User: How can a nanobody grip a helical surface where greasy side chains lie right beside charged ones? It has to cover the former without leaving the latter stranded, away from water and without partners. My target is a probable zinc-binding domain-containing protein from Comamonas.

Target: MKSNKQRRHEIKQRRWARMEAQREAALRPAMPHGALAADVQRLELIHGAPFWLPGYYVDISYRCCDCGAACVWTAQDQKWWYEQVQGSLYASASRCKDCRARHRAWRQSHCDAAEMAALRALWRARPDASARARVYAALQSKAPDLRSLAAQALAWWWVQFGDKPAHAQLEALSLERSWAPRIDRILRRQVELRPGLHRVCRVVAYPRVTMGAALSGH

Starting nanobody: QVQLVETGGGLVQTGGSLRLSCKASGRTSSINVMGWFRQAPGKERDFVAKIYSIDDFTTYADSVKGRFTISRDNASNMVYLLMNNLKPEDTAVYYCAASERLLPSSWYTGAYDYWGQGTQVTVSS

Computed backbone of the complex, before any changes:
């Protein structure tokens, strides 16, 4: 037989549990059926600045840009990519598994790991003449990952430091059809992730596979 | 949201000069780039020049380099195109354009969000 003290304790425990459940429900974003919740605090920590982030992931349908196969970028793979791998918010699935593996193998055969490490060590600091020369040389490399990192360095220097020589290089690259959409994606990511840069932030669309408004939550 | 109004078009003789003006009004704080395009009859709308509001960096089409100068007055939200040594092939409707993108491609009109109504420039021989 329960004592009055034991009975009051059990009532208090149920009240605390109900209040906590109500608090958690009020903090959770409304999710469509089949959505996977995002760890928003982790995403804010990874990207280093507060801004609007998705509260959830949903499967995204797309076609392989190489072979045309119908593909799905699952909510689980998106969560893994953004929260575990810490991938770019602008990165999206564009190839099927086989074409992606073919591209990865090609990239590995053209890797310049020593120069990649050298660029990673210097590109977030204000550029000096040595750093500029290294980045300019990297833009001419046969290694595509090195060229991409060099472009990211130029974008960082322009956006973060107002570096006019970096701006001129990005402008010249943007005249090339192969570079223009990549530069646009790099610049959008750096502005969206770094509030207070060159312009007042505004709410922007979350990353999408199909380059359109496929997701709710604009 | 943003309105662009061009002025300064007209008729001028070969070798002459003309200055176009574009006044931006409305929510101009979102504009990163302003520029000029032109369209001759039966042709596509072609890039002429652009200027970045952040650092005043300028870019010109090869056909106008050394002859045309783009400039801006931030205080008045004005952009100017000074056209010197005009040639008959410069005859076109000139359009002011503005973009919210940080680095809109020079040759892609779809990168520009706002457009003026255009002003006619005619260069006689």
């Amino acid at each position: 037989m329960k004592s009055n003290k034991q009975r009051r304790h059990e009532i208090k425990q149920r009240r605390w549990a109900r209040m906590e459940a109500q608090r958690e429900a009020a903090l959770r974003p409304a999710m469509p059926h089949g959505a996977l919740a995002a760890d928003v605090q982790r995403l804010e920590l990874i990207h280093g600045a507060p801004f609007w982030l998705p509260g959830y992931y949903v499967d995204i349908s797309y076609r392989c840009c190489d072979c045309g196969a119908a593909c799905v970028w699952t909510a689980q793979d998106q969560k893994w990519w953004y929260e575990q791998v810490q991938g770019s918010l602008y990165a999206s699935a564009s190839r099927c598994k086989d074409c992606r593996a073919r591209h990865r193998a090609w990239r590995q055969s053209h890797c310049d790991a020593a120069e990649m490490a050298a660029l990673r060590a210097l590109w977030r600091a204000r550029p000096d003449a040595s750093a500029r020369a290294r980045v300019y040389a990297a833009l001419q490399s046969k290694a595509p990952d090195l060229r991409s990192l060099a472009a990211q360095a130029l974008a960082w220097w322009w956006v973060q430091f107002g570096d006019k020589p970096a701006h001129a290089q990005l402008e010249a690259l943007s005249l090339e059809r192969s570079w223009a959409p990549r530069i646009d994606r790099i610049l959008r990511r750096q502005v969206e992730l770094r509030p207070g840069l060159h312009r007042v932030c505004r709410v922007v669309a979350y990353p999408r596979v199909t380059m359109g408004a496929a997701l709710s939550g604009h | 949201q943003v309105q662009l109004v061009e002025t300064g078009g007209g008729l001028v003789q070969t070798g002459g000069s003309l200055r176009l003006s574009c006044k931006a009004s409305g929510r101009t704080s979102s504009i990163n780039v302003m520029g000029w395009f032109r369209q001759a009859p039966g042709k596509e709308r072609d890039f002429v020049a652009k200027i970045y509001s952040i650092d005043d960096f300028t870019t010109y089409a090869d056909s106008v380099k050394g002859r045309f100068t783009i400039s801006r007055d931030n205080a008045s939200n004005m952009v100017y195109l000074l056209m010197n040594n005009l040639k008959p092939e410069d005859t076109a409707v000139y359009y002011c354009a503005a973009s919210e993108r940080l680095l809109p491609s020079s040759w892609y009109t779809g990168a520009y969000d706002y457009w003026g109504q255009g002003t006619q420039v005619t260069v006689s021989s």

Advisor: The structures here are computed, and the verdicts come from predictions rather than measured affinities. Each mutant is compared with the parent, meaning the best design so far. Swaps are always in the binder.

User: What does p.Ser30Asn + p.Asn32Trp + p.Glu100Tyr + p.Leu103Arg do?

Advisor: In CDR1, Ser30 and Asn32 graze target Arg199. In CDR3, Glu100 brushes target Arg202, while Leu103 nestles against target Trp158, Leu170 and Leu187. The mutant is predicted to bind much more weakly, with no reliable pose. Putting a charge into that greasy patch is a plausible cause, though the four swaps cannot be separated.

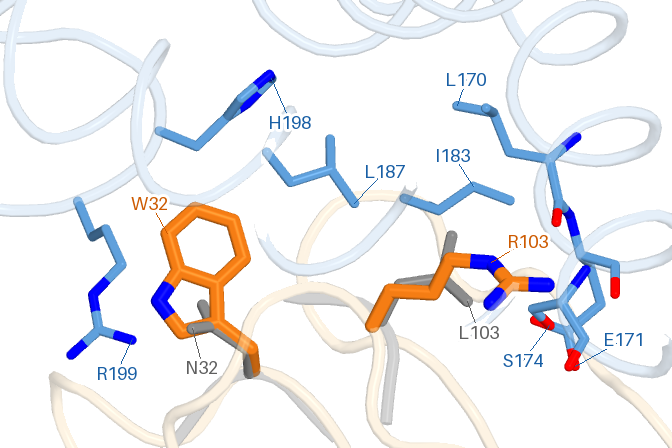
The p.Leu103Arg and p.Asn32Trp swaps laid onto the parent's pose near target Leu170, Leu187 and Arg199, with old side chains gray, new ones orange and target residues blue. In every panel, a dashed line is a polar contact in that particular model; the text counts only contacts that most of the models share.

User: And p.Ser30Phe + p.Tyr52His?

Advisor: Binder Ser30 only skims target Arg199, but Tyr52, in CDR2, rests on target Trp158 and His167 and hydrogen-bonds to Glu171. This pair is expected to hurt. No dependable pose emerges, so the contacts cannot show which swap is responsible.

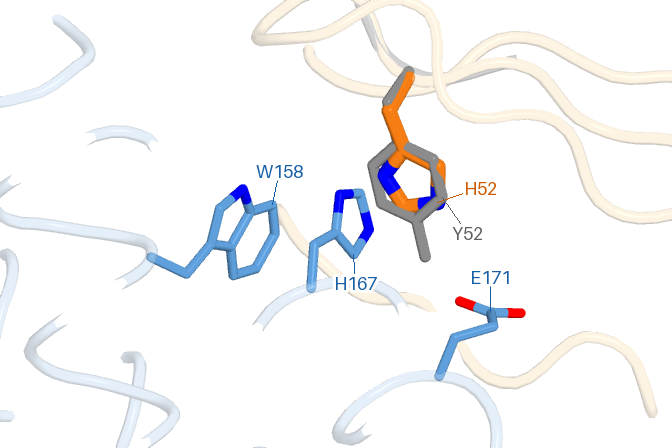
The p.Tyr52His swap on the parent's pose, beside target Trp158, His167 and Glu171.

User: What about p.Lys50Arg?

Advisor: Lys50, in CDR2, forms a salt bridge with target Glu171. With arginine, predicted binding is far weaker and the binder's placement uncertain. The positive charge remains, so the likely problem is fitting a broad, flat guanidinium group where a compact amine sits.

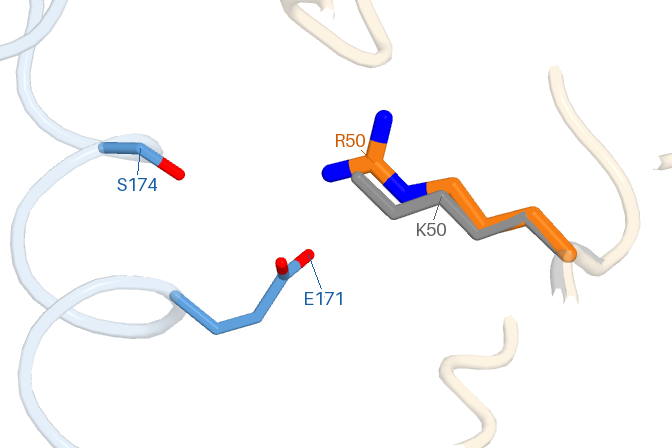
The p.Lys50Arg swap on the parent's pose, with target Glu171 and Ser174.

User: How does p.Asp55Gly + p.Leu102Val fare?

Advisor: Asp55, in CDR2, hydrogen-bonds to target Trp158 and His167, and Leu102, in CDR3, leans on target Leu187. Together the swaps are expected to hurt badly, leaving no convincing pose. Both shorten the side chain, which may remove support from two loops at once.

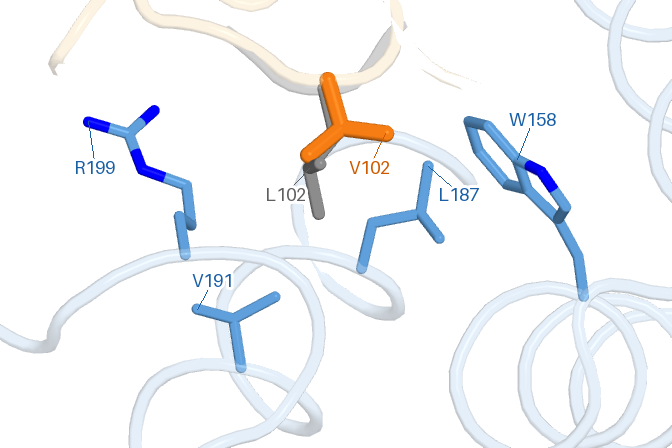
The p.Leu102Val swap on the parent's pose, near target Trp158, Leu187 and Val191.

User: What happens with p.Tyr52Asn + p.Thr109Val?

Advisor: Binder Tyr52 touches target Trp158, His167 and Glu171, whereas Thr109, in CDR3, has no lasting target contact. This mutant is predicted to bind more tightly and becomes the parent. The pose shifts, Asn52 rests on target His167 alone, and binder Thr59 loses its hydrogen bond to target Glu171. Those losses do not explain the gain; perhaps a smaller residue lets the loops settle differently.

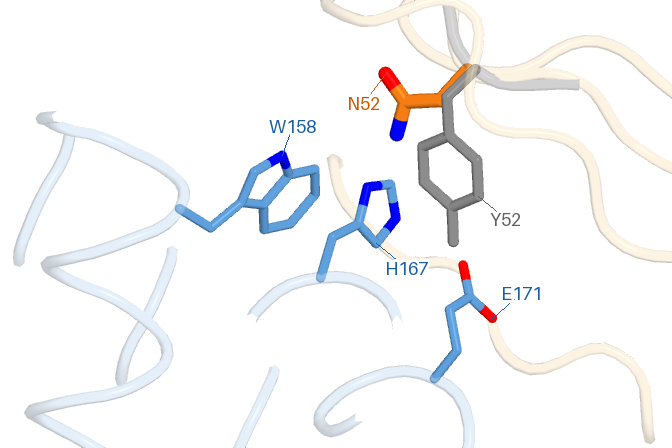
The p.Tyr52Asn swap beside target Trp158, His167 and Glu171.

User: From that parent, what about p.Asn52Tyr + p.Leu103Phe?

Advisor: Binder Asn52 meets target His167, and Leu103 now lies against target Trp158, Leu170, Glu171 and Leu187. The prediction is weaker binding. In a shifted pose, Tyr52 regains target Trp158 and Glu171, and Phe103 additionally reaches target Ser174, Ile183 and Asp184, but binder Leu102 leaves target Trp158. The larger rings may displace useful packing even as they add contacts.

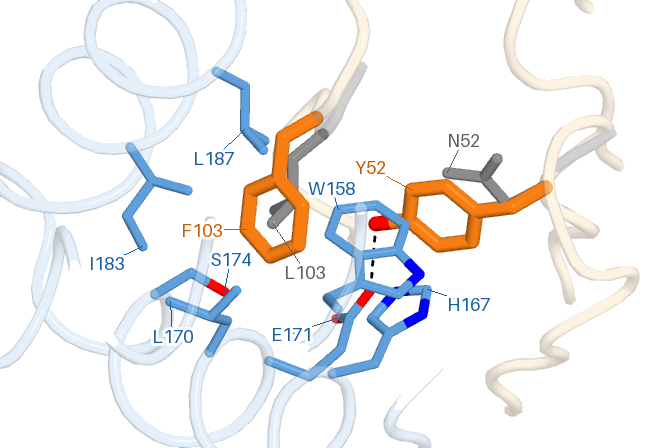
The p.Asn52Tyr + p.Leu103Phe swaps near target Trp158, His167 and Leu187, with the parent laid onto the new pose.

User: And p.Asn52Tyr + p.Phe57Gln + p.Thr59Asn + p.Trp107Glu?

Advisor: In CDR2, Asn52 touches target His167, Phe57 covers target His167, Ala168 and Glu171, and Thr59 grazes that glutamate. Trp107, in CDR3, lies across target Leu175, Arg177 and Ala180 and hydrogen-bonds to the backbone of Ser174. The mutant is predicted to bind far more weakly and finds no settled pose. Trading two aromatic faces for polar groups probably strips away too much packing.

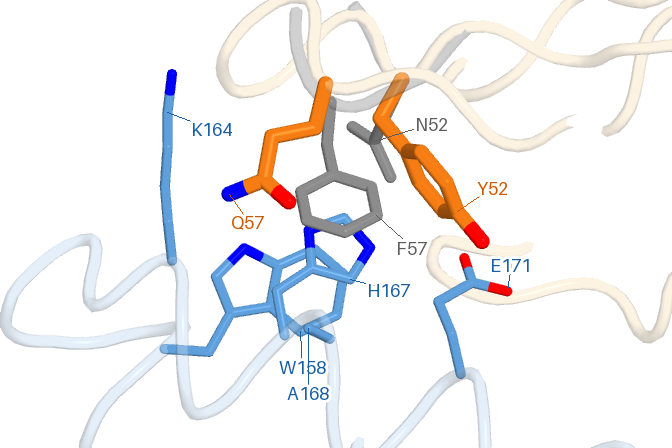
The p.Phe57Gln and p.Asn52Tyr swaps on the parent's pose, near target His167, Ala168 and Glu171.

User: What does p.Trp107Tyr do alone?

Advisor: It replaces the indole spanning target Ser174, Leu175, Arg177 and Ala180, and it is expected to hurt greatly. There is no trustworthy pose to inspect. In this parent, tyrosine may be unable to reproduce both the indole's reach and its hydrogen bond.

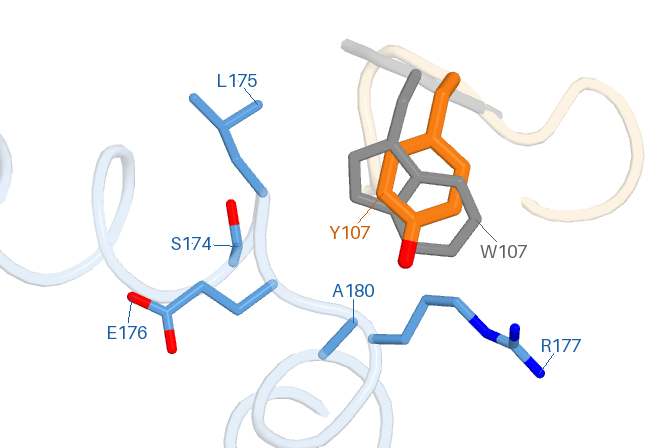
The p.Trp107Tyr swap beside target Ser174, Leu175, Arg177 and Ala180.

User: How about p.Leu102Gly + p.Ser105Val?

Advisor: In CDR3, Leu102 presses against target Trp158 and Leu187, while Ser105 just brushes target Ser174 and Ala180. Much weaker binding is predicted, without a clear pose. Glycine may cost packing and loosen the loop, or branched valine may crowd the helix.

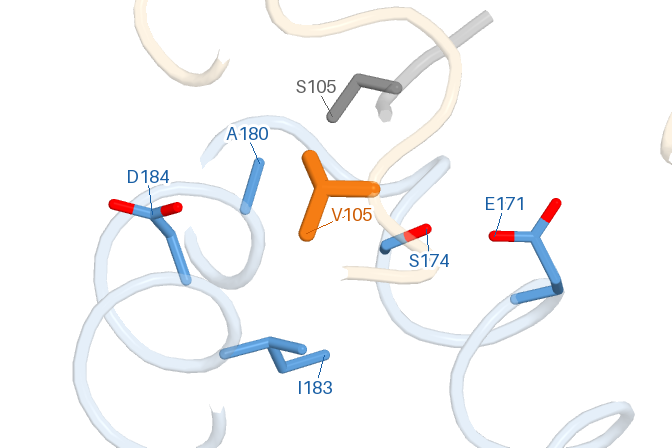
The p.Ser105Val swap near target Ser174, Ala180 and Ile183.

User: What about p.Asp55Asn?

Advisor: Binder Asp55 hydrogen-bonds to target Trp158 and His167 and, through its backbone, to target Lys164. The amide version is predicted to bind more weakly. It adopts a different pose, with Asn55 bonding only to the backbone of target Trp158. This parent's arrangement seems to rely on the aspartate's hydrogen bonds.

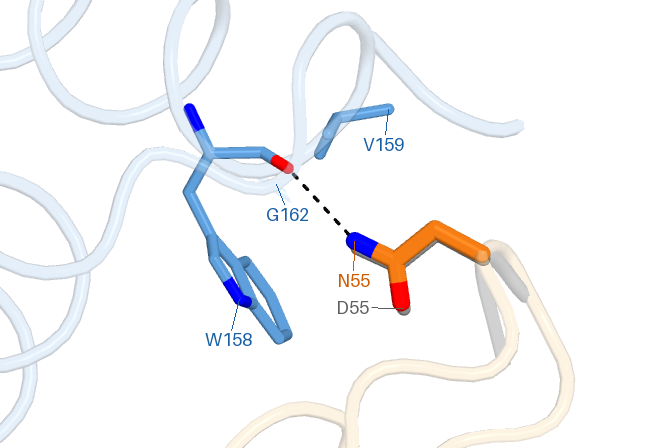
The p.Asp55Asn swap near target Trp158, Val159 and Gly162, with the parent laid onto the new pose.

User: And p.Asn52Tyr by itself?

Advisor: Binder Asn52 contacts only target His167. Restoring tyrosine is expected to hurt. The pose shifts, and binder Tyr52 and Thr59 both hydrogen-bond to target Glu171, while binder Leu103 loses touch with it. This isolates asparagine as the preferred residue in this parent, although the contacts do not clearly say why.

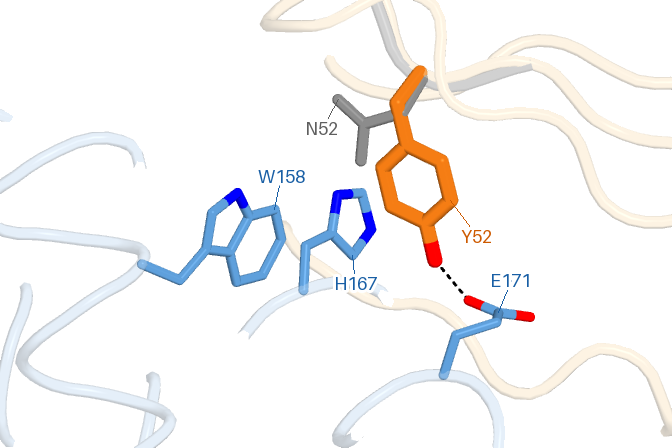
The p.Asn52Tyr swap beside target Trp158, His167 and Glu171, with the parent laid onto the new pose.

User: What comes of p.Leu103His + p.Trp107Gln?

Advisor: Binder Leu103 occupies the patch around target Trp158, Leu170 and Leu187, and Trp107 covers the one around target Leu175. Predicted binding is far weaker, with no credible pose. Making both contacts more polar likely reduces the reward for burying them.

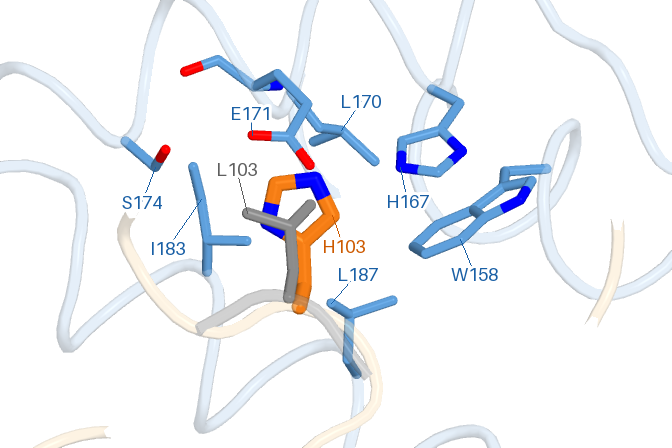
The p.Leu103His swap on the parent's pose, among target Trp158, Leu170 and Leu187.

User: And p.Phe57Gln + p.Trp107Gln?

Advisor: Binder Phe57 lies over target His167, Ala168 and Glu171, and Trp107 over target Leu175, Arg177 and Ala180. This mutant is predicted to bind more weakly. In its shifted pose, Gln57 touches target Lys164 and hydrogen-bonds to His167, while Gln107 keeps only target Leu175. Binder Asp55 loses its bonds to target Lys164 and His167. The new bond apparently cannot repay the losses.

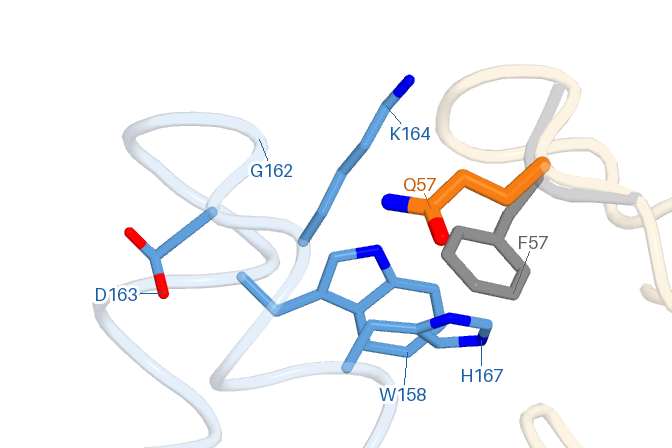
The p.Phe57Gln swap near target Lys164 and His167, with the parent laid onto the new pose.

User: How does p.Phe57Leu + p.Leu102Met compare?

Advisor: Binder Phe57 spans target His167, Ala168 and Glu171, and Leu102 meets target Trp158 and Leu187. These swaps are expected to hurt. The pose shifts and Met102 adds target Val191, but Leu57 retains only target His167. Greasiness alone may not replace a flat ring, though neither swap is tested alone.

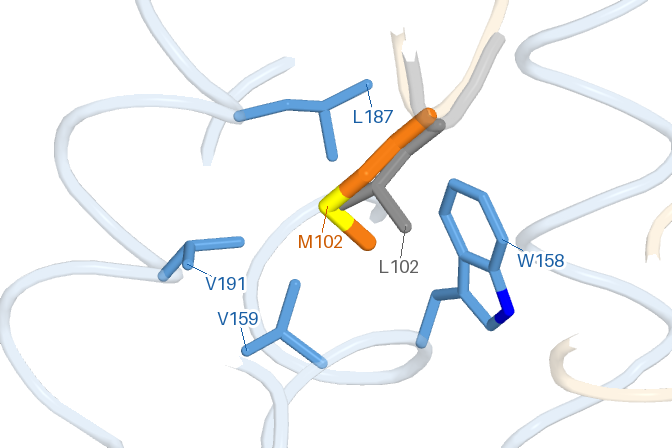
The p.Leu102Met swap beside target Trp158, Leu187 and Val191.

User: What about p.Asn52Tyr + p.Leu103Phe + p.Ser106Lys + p.Trp107Tyr?

Advisor: Binder Asn52 touches target His167, and Leu103 sits in the patch around target Leu170. Ser106, in CDR3, skims target Leu175, which binder Trp107 covers. The combination is predicted to bind more tightly and becomes the parent.

The pose is different. Tyr52 lies against target Trp158 and hydrogen-bonds to His167, while Phe103 contacts target Trp158, His167, Leu170, Glu171, Ile183 and Leu187. Lys106 rests on target Glu171 and bonds to it through the binder's backbone, and Tyr107 meets target Glu171, Ser174 and Leu175. Three of these swaps appear in earlier losing mutants, so they probably cooperate in the new pose. Lys106 is the only newcomer, but it is not tested alone.

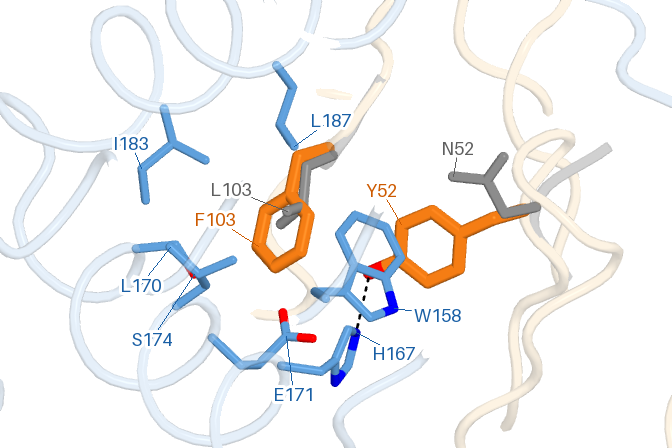
The p.Leu103Phe and p.Asn52Tyr swaps among target Trp158, His167, Leu170 and Leu187, with the previous parent laid onto the new pose.

User: What does p.Asp55Val do there?

Advisor: In this pose, binder Asp55 forms a salt bridge with target Arg194. The swap is expected to help and is kept. After a shift, Val55 sits against target Trp158 and Val159, and the backbone of binder Ile54 hydrogen-bonds to target Arg194. The likely benefit is added hydrophobic packing while the arginine still has a partner.

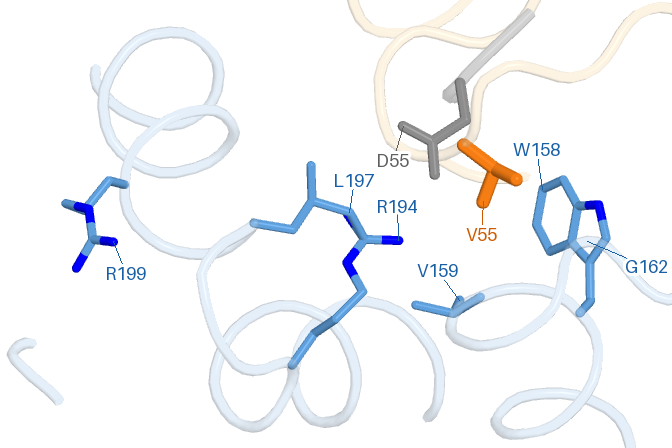
The p.Asp55Val swap near target Trp158, Val159 and Arg194.

User: Which design is best overall?

Advisor: That last mutant, which differs from the start by p.Asp55Val + p.Leu103Phe + p.Ser106Lys + p.Trp107Tyr + p.Thr109Val. It is predicted to bind far more tightly than the start, with a confidently modelled interface.

Its sequence: QVQLVETGGGLVQTGGSLRLSCKASGRTSSINVMGWFRQAPGKERDFVAKIYSIVDFTTYADSVKGRFTISRDNASNMVYLLMNNLKPEDTAVYYCAASERLFPSKYYVGAYDYWGQGTQVTVSS

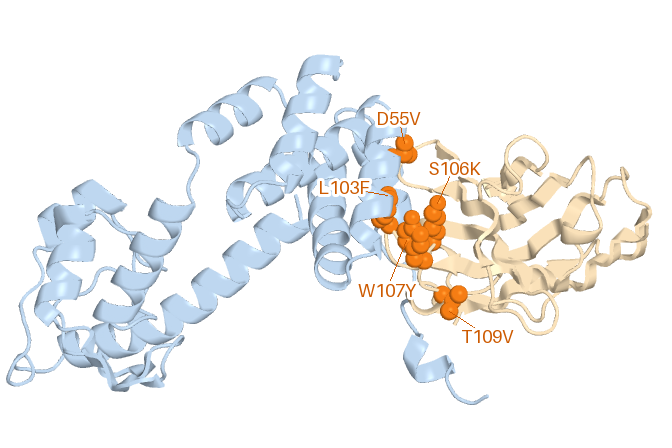
The final complex, with the target pale blue, the binder pale orange and side chains differing from the start as orange spheres.

User: So what does this target want from a binder?

Advisor: The predictions favor hydrophobic cover over target Trp158, Leu170 and Leu187, centered on binder Phe103 and flanked by Leu102, Ile54 and Val55. They favor aromatic rings at binder position 57, against target His167, and at 107, against target Leu175. Target Glu171 is best served by a salt bridge from binder Lys50, joined by a backbone bond from Lys106.

They disfavor arginine at binder position 50, and combinations that shrink 102 or replace 57, 103 or 107 with strongly polar residues. Other choices depend on the pose: binder Asn52, Asp55, Leu103 and Trp107 suit one arrangement, while Tyr52, Val55, Phe103 and Tyr107 suit the best one. Avoid assuming that a swap's verdict carries over once its neighbors change.